A glutamate on a helix marks one side of the binding site on this bacterial MoaD/ThiS family protein, and three residues of the starting antibody fragment converge on it. The rest of the site is mostly loops, with a second helical stretch.

Target: MTTVTVRIPSPLRSHADGQAELTVSGATVGEILVELARRYPALGQRLLTPEGAVRPYVNLFVGERNLNALAGLDTPLQGGEVISVLPAVAGGQRGKGIRRA

Starting Fv: VH: EVQLQESGPSLVKPSQTLSLTCSVTGDSITIGAWSWIRKFPGNKLEYMGYITKDGNTNYHPSLKSRISITRDTSKNQHYLQLSSVTTEDTATYYCANLSRGYWGEGTLVTVSA VL: DIVLTQSPATLSVTPGDSVSLSCRASQSVGRSLHWYQQKSHESPRLLIKYAEVLMSGIPSRFSGSGSGTDFTLSINSVETEDFGMYFCQQSRSYSQTFGGGTKLEIK

All structures and effects here come from computer prediction, and real binding may differ. Antibody residues are marked HC (heavy chain) or LC (light chain) and numbered sequentially along each chain; unmarked residues, such as that glutamate, E31, belong to the target. Each design is made from, and compared with, the best so far, called the parent.

## Design 1: HC N56M

HC N56, in CDR-H2, hydrogen bonds to the backbone of A69. Can methionine take its place?

Result: Predicted binding is much weaker, and the model finds no reliable pose. Methionine cannot supply the amide's hydrogen bond, which is probably the cost.

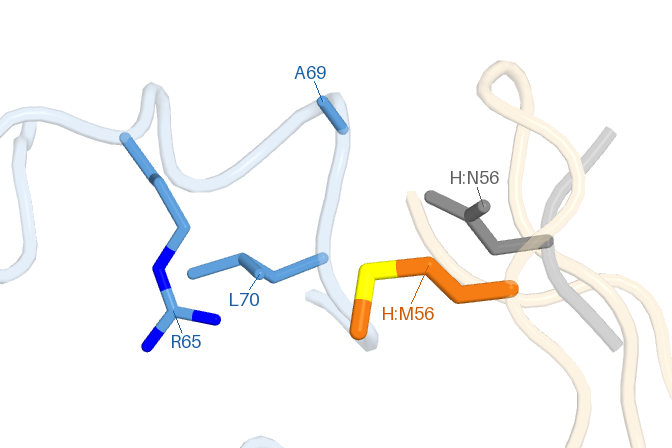
HC N56M near R65, A69 and L70, with the old side chain gray, the new one orange and target residues blue. Here and below, any dashes link polar atoms that lie close in one sampled model; the text follows the consensus of the predictions, so the two can differ.

## Design 2: HC A33F

HC A33, in CDR-H1, rests against A71. What does a phenylalanine do here?

Result: The design scores far below the parent and has no convincing docked position. A spot where two alanines meet likely lacks room for a ring.

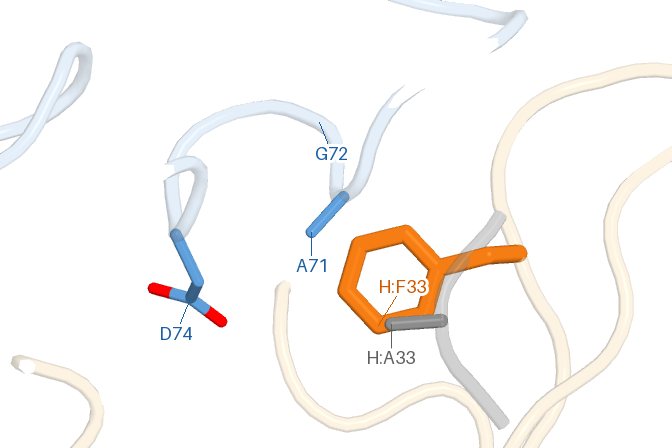
HC A33F beside A71, G72 and D74.

## Design 3: HC G32L

HC G32, also in CDR-H1, only grazes N68 and L70. How does leucine compare?

Result: The mutation is predicted to boost binding, giving a new parent. Leucine lies against L67 and G72, plausibly filling space glycine left empty. HC T30 reaches P56, and hydrogen bonds form from HC D54 to N68 and HC S99 to D74, though HC A33 leaves A71.

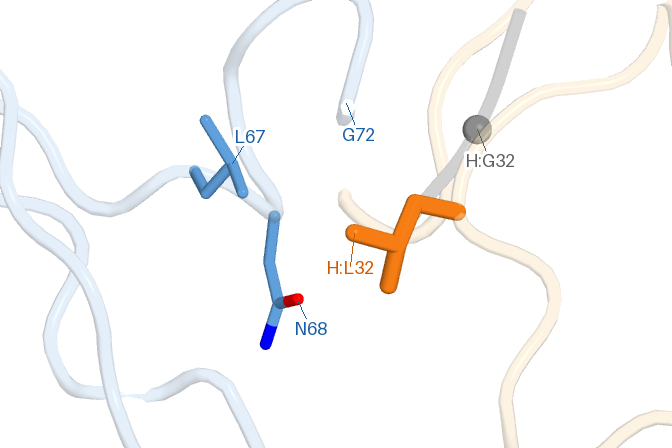
HC G32L with L67, N68 and G72.

## Design 4: HC Y50F, HC D54Y, LC R31A, LC S32T

HC Y50 contacts A71, while HC D54 touches N68 and A69 and shares a backbone hydrogen bond with N68. LC R31 and LC S32 both hydrogen bond to E31, the serine also to T28. What happens when all four change?

Result: Predicted affinity is far lower, with no dependable pose. Both ends of the interface are altered, so no single mutation can be blamed.

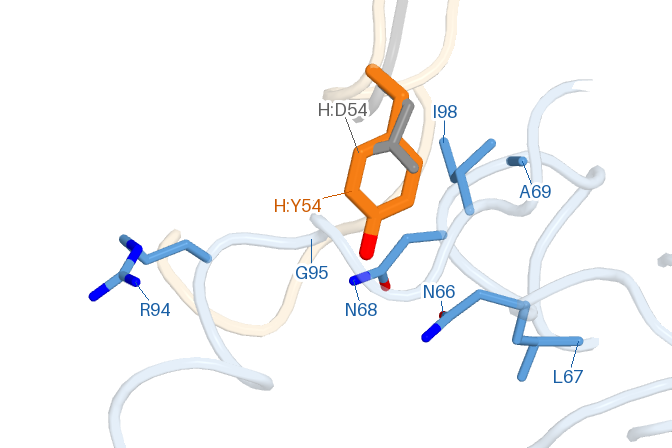
HC D54Y, overlaid on the parent's pose, near N66, L67, N68 and A69.

## Design 5: HC unchanged, LC R31Y

LC R31, in CDR-L1, lies against E31 and bonds to it through its own backbone. Does tyrosine suit this position?

Result: By the score it is far inferior, and its placement is uncertain. A rigid, neutral ring probably suits the acidic neighbor less than a flexible, positive chain.

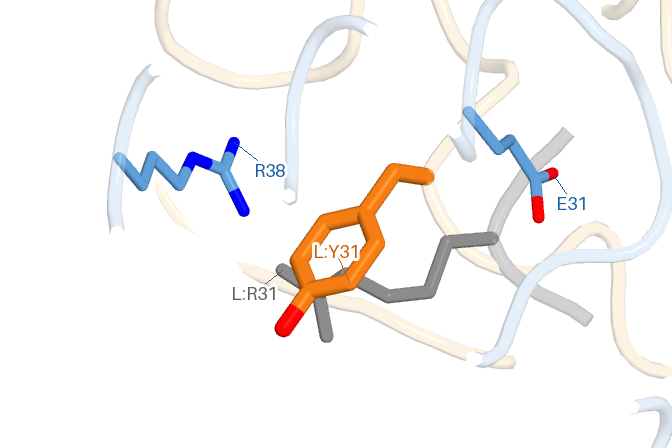
LC R31Y near E31 and R38.

## Design 6: LC Y94N

LC Y94, in CDR-L3, packs against P76. How does a smaller, polar asparagine fare?

Result: Predicted binding weakens sharply, and no trustworthy complex emerges. Aromatic rings stack well on proline, and asparagine likely cannot replace that surface.

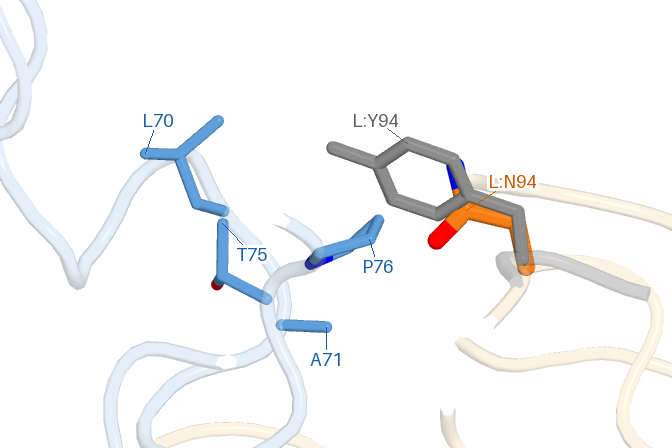
LC Y94N with L70, A71, T75 and P76.

## Design 7: HC R100V

HC R100, in CDR-H3, touches A53. What comes of swapping it for valine?

Result: This design scores above the parent and replaces it. Valine keeps the A53 contact, which may need only a compact nonpolar group. HC I29 now meets P56, and HC S99 trades its D74 hydrogen bond for contact with L73.

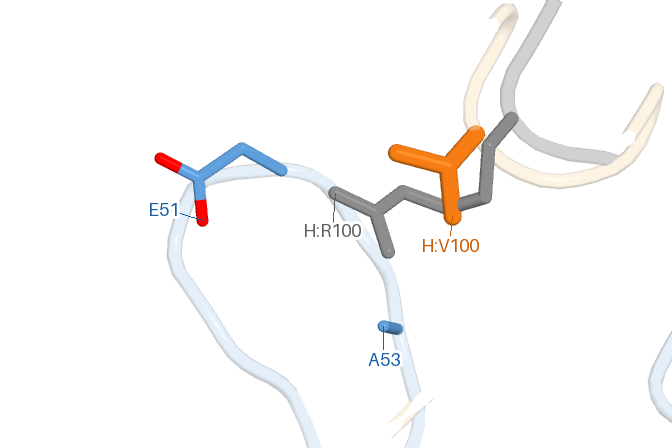
HC R100V beside E51 and A53.

## Design 8: LC S93P

LC S93, in CDR-L3, just brushes P76. Does proline fit?

Result: The mutation is predicted to diminish binding greatly, leaving the pose unresolved. So faint a contact hardly explains this; proline may distort the loop that holds LC R92 and LC Y94.

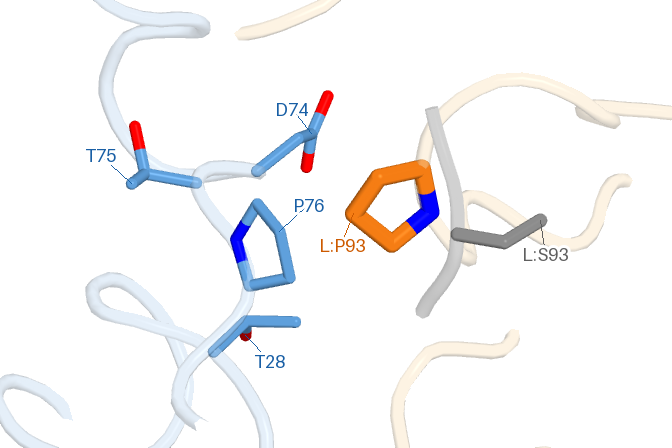
LC S93P near T28, D74, T75 and P76.

## Design 9: LC R92W

LC R92 leans on A27 and hydrogen bonds to the backbones of A27 and L77. What does tryptophan offer instead?

Result: It scores far below the parent, without a credible binding position. The bulky ring presumably cannot reproduce arginine's reach to the target backbone.

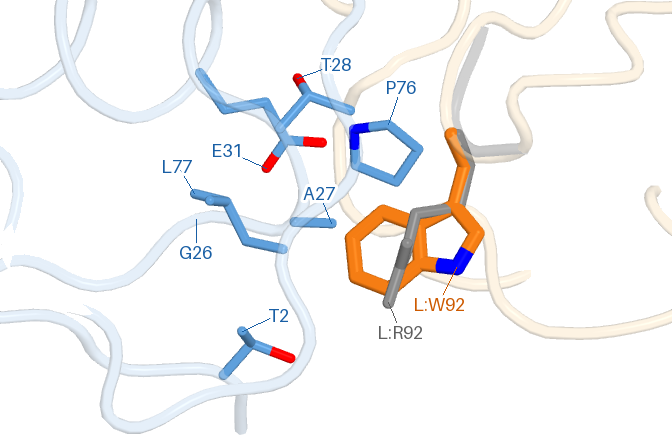
LC R92W, overlaid on the parent's pose, among T2, A27, T28, P76 and L77.

## Design 10: HC T52S

HC T52, in CDR-H2, hydrogen bonds to the N68 backbone and contacts L70. What is the effect of removing its methyl group?

Result: Predicted affinity is higher, and this becomes the parent. Serine retains the hydrogen bond and touches A69 rather than L70, while HC K53 gains a backbone-to-backbone bond with N68. The slimmer residue may let the loop settle more snugly.

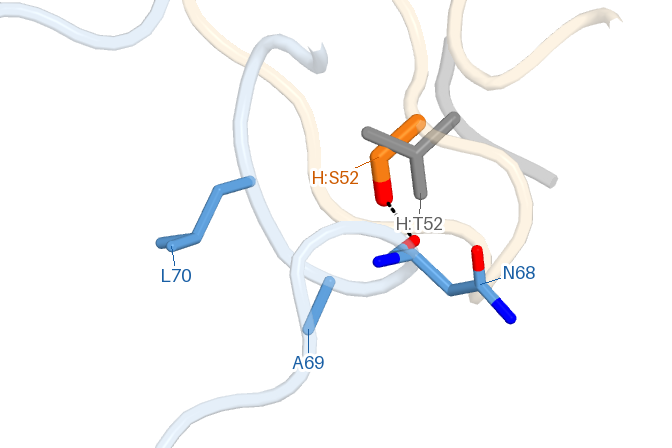
HC T52S with N68, A69 and L70.

## Design 11: LC R92M

In this parent, LC R92 contacts A27 and bonds to the L77 backbone. Can a long, uncharged methionine stand in?

Result: Predicted binding is much weaker. Methionine still touches A27, but the L77 bond is gone. Together with tryptophan, this suggests arginine's polar tip matters more than bulk.

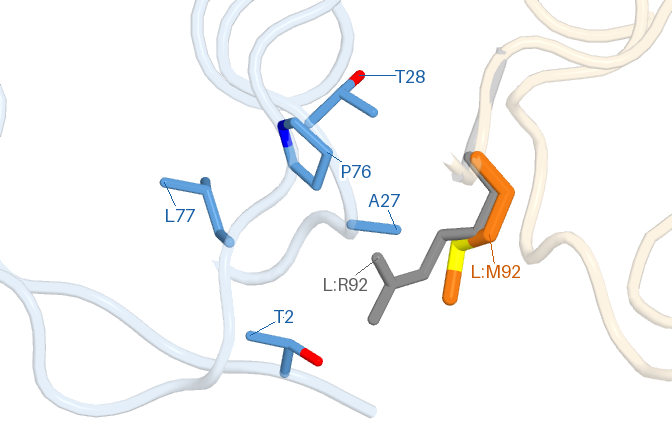
LC R92M near T2, A27, P76 and L77.

## Design 12: LC R31K

LC R31 still packs on E31 and forms its backbone hydrogen bond. How does lysine compare?

Result: The score is about the same, so the parent stays. Lysine keeps both contacts, suggesting that either long, positive side chain serves.

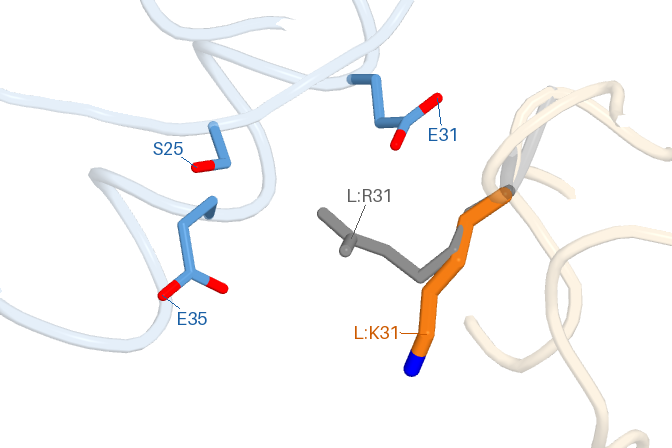
LC R31K beside S25, E31 and E35.

## Design 13: HC L32V, HC S52D, LC G30Y, LC R31Y

HC L32 contacts L67 and G72, and HC S52 bonds to N68 and touches A69. LC G30 skims A27 and E31, while LC R31 holds E31. What does this combination do?

Result: It is far inferior by the score, and the model cannot dock it with confidence. LC R31Y was very costly alone and might suffice as the cause; the other mutations cannot be judged separately.

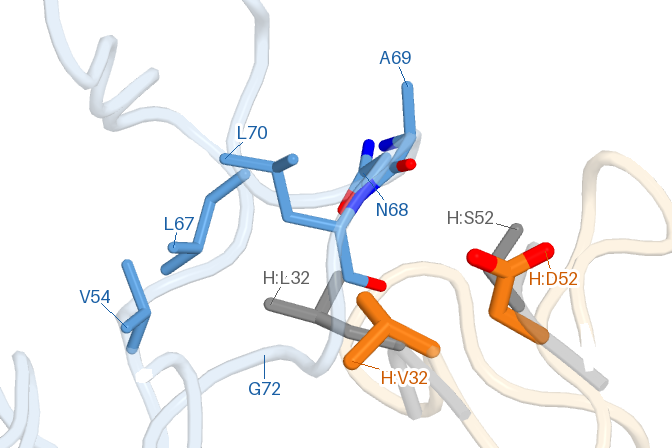
HC L32V and HC S52D near L67, N68, A69 and G72.

## Design 14: HC L32Y, HC A33P, HC N58Y, HC S99R

HC L32 sits on L67 and G72, HC A33 is back against A71, and HC S99 touches L73. HC N58 has no lasting target contact. How do these four mutations fare together?

Result: Predicted binding is stronger, and all four carry forward. HC R99 packs on L73 and D74 and forms a salt bridge with D74. HC Y32 contacts A53 instead, while HC P33 and HC Y58 make no steady contact. HC K53 adds a hydrogen bond to N68, HC V100 reaches E51, and HC I29 loses P56. The charge pair is a plausible contributor, but no design isolates it.

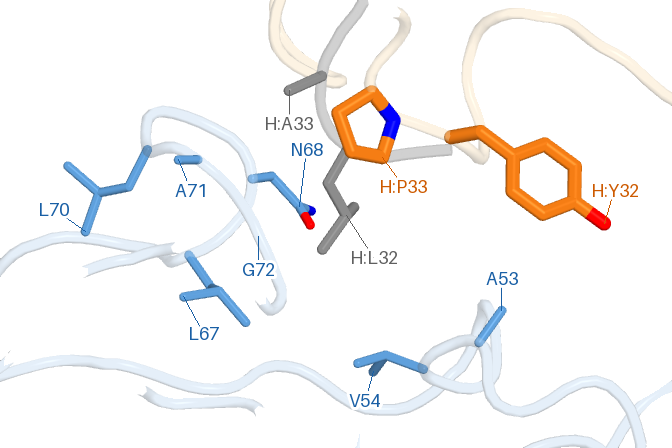
HC L32Y and HC A33P with A53, L67, A71 and G72.

## Design 15: HC Y50F, HC V100I, LC Y50L, LC S91G

HC Y50 contacts L70 and A71, and HC V100 contacts E51 and A53. LC Y50 covers G30, E31 and V34, and LC S91 touches D74. What follows from changing all four?

Result: Predicted affinity drops steeply. The HC replacements keep their contacts, isoleucine adding G52. However, LC L50 loses G30, LC G91 only grazes T28 and D74, and LC S32 stops packing on E31. Thinner LC packing is a likely cause, though the mutations are not tested separately.

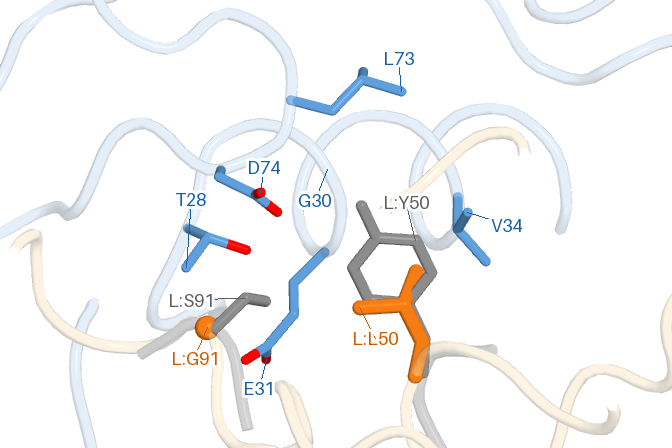
LC Y50L and LC S91G near T28, G30, E31, V34 and D74.

## Design 16: HC D54P

HC D54 touches N68 and A69, and its backbone hydrogen bonds to that of N68. Does proline work in this turn?

Result: The design scores below the parent. Proline touches only N68, and HC positions 52, 53 and 54 all lose their bonds to the N68 backbone. HC Y50 also leaves L70. Proline lacks a backbone NH and restricts the turn, which probably unsettles the network.

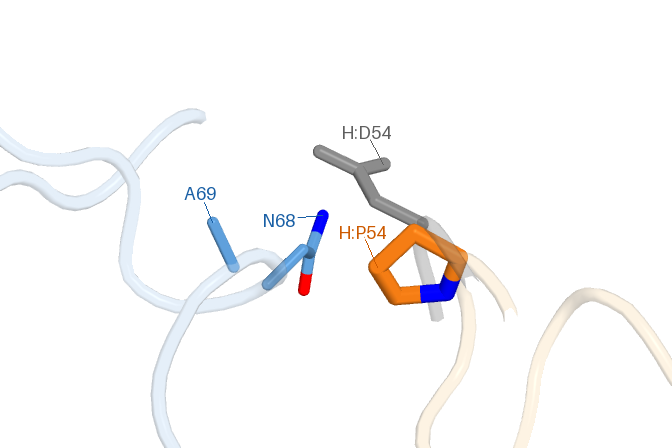
HC D54P beside N68 and A69.

## What this target wants

The best overall is design 14, which scores far above the start and has a confidently modelled interface. It carries HC G32Y, A33P, T52S, N58Y, S99R and R100V, with the LC unchanged.

Final Fv: VH: EVQLQESGPSLVKPSQTLSLTCSVTGDSITIYPWSWIRKFPGNKLEYMGYISKDGNTYYHPSLKSRISITRDTSKNQHYLQLSSVTTEDTATYYCANLRVGYWGEGTLVTVSA VL: DIVLTQSPATLSVTPGDSVSLSCRASQSVGRSLHWYQQKSHESPRLLIKYAEVLMSGIPSRFSGSGSGTDFTLSINSVETEDFGMYFCQQSRSYSQTFGGGTKLEIK

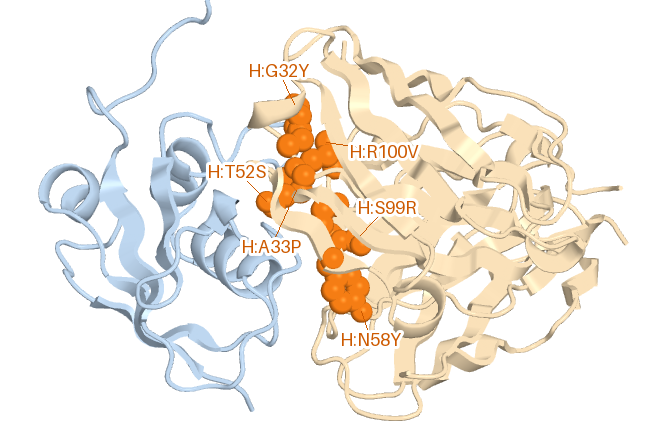
The final complex, with the target pale blue, the binder pale orange and side chains that differ from the start as orange spheres.

The predictions favor a CDR-H2 that hydrogen bonds to the N68 and A69 backbone, with a small hydroxyl at HC 52, asparagine at HC 56 and an intact turn through HC K53 and HC D54. They prefer leucine to glycine at HC 32, and valine to arginine at HC 100, next to A53. HC Y32 and the HC R99 salt bridge to D74 are supported only as part of a group.

On the LC, they favor a long, positive residue at position 31 beside E31, arginine at 92 for the L77 backbone, and tyrosine at 94 on P76. The best model also keeps LC S32 and LC Y50 around E31, LC S91 and LC Q96 at D74, and HC Y50 on L70 and A71.

The predictions disfavor bulky rings at HC 33, LC 31 and LC 92, proline at HC 54 or LC 93, and methionine in place of side chains that hydrogen bond to the target's backbone.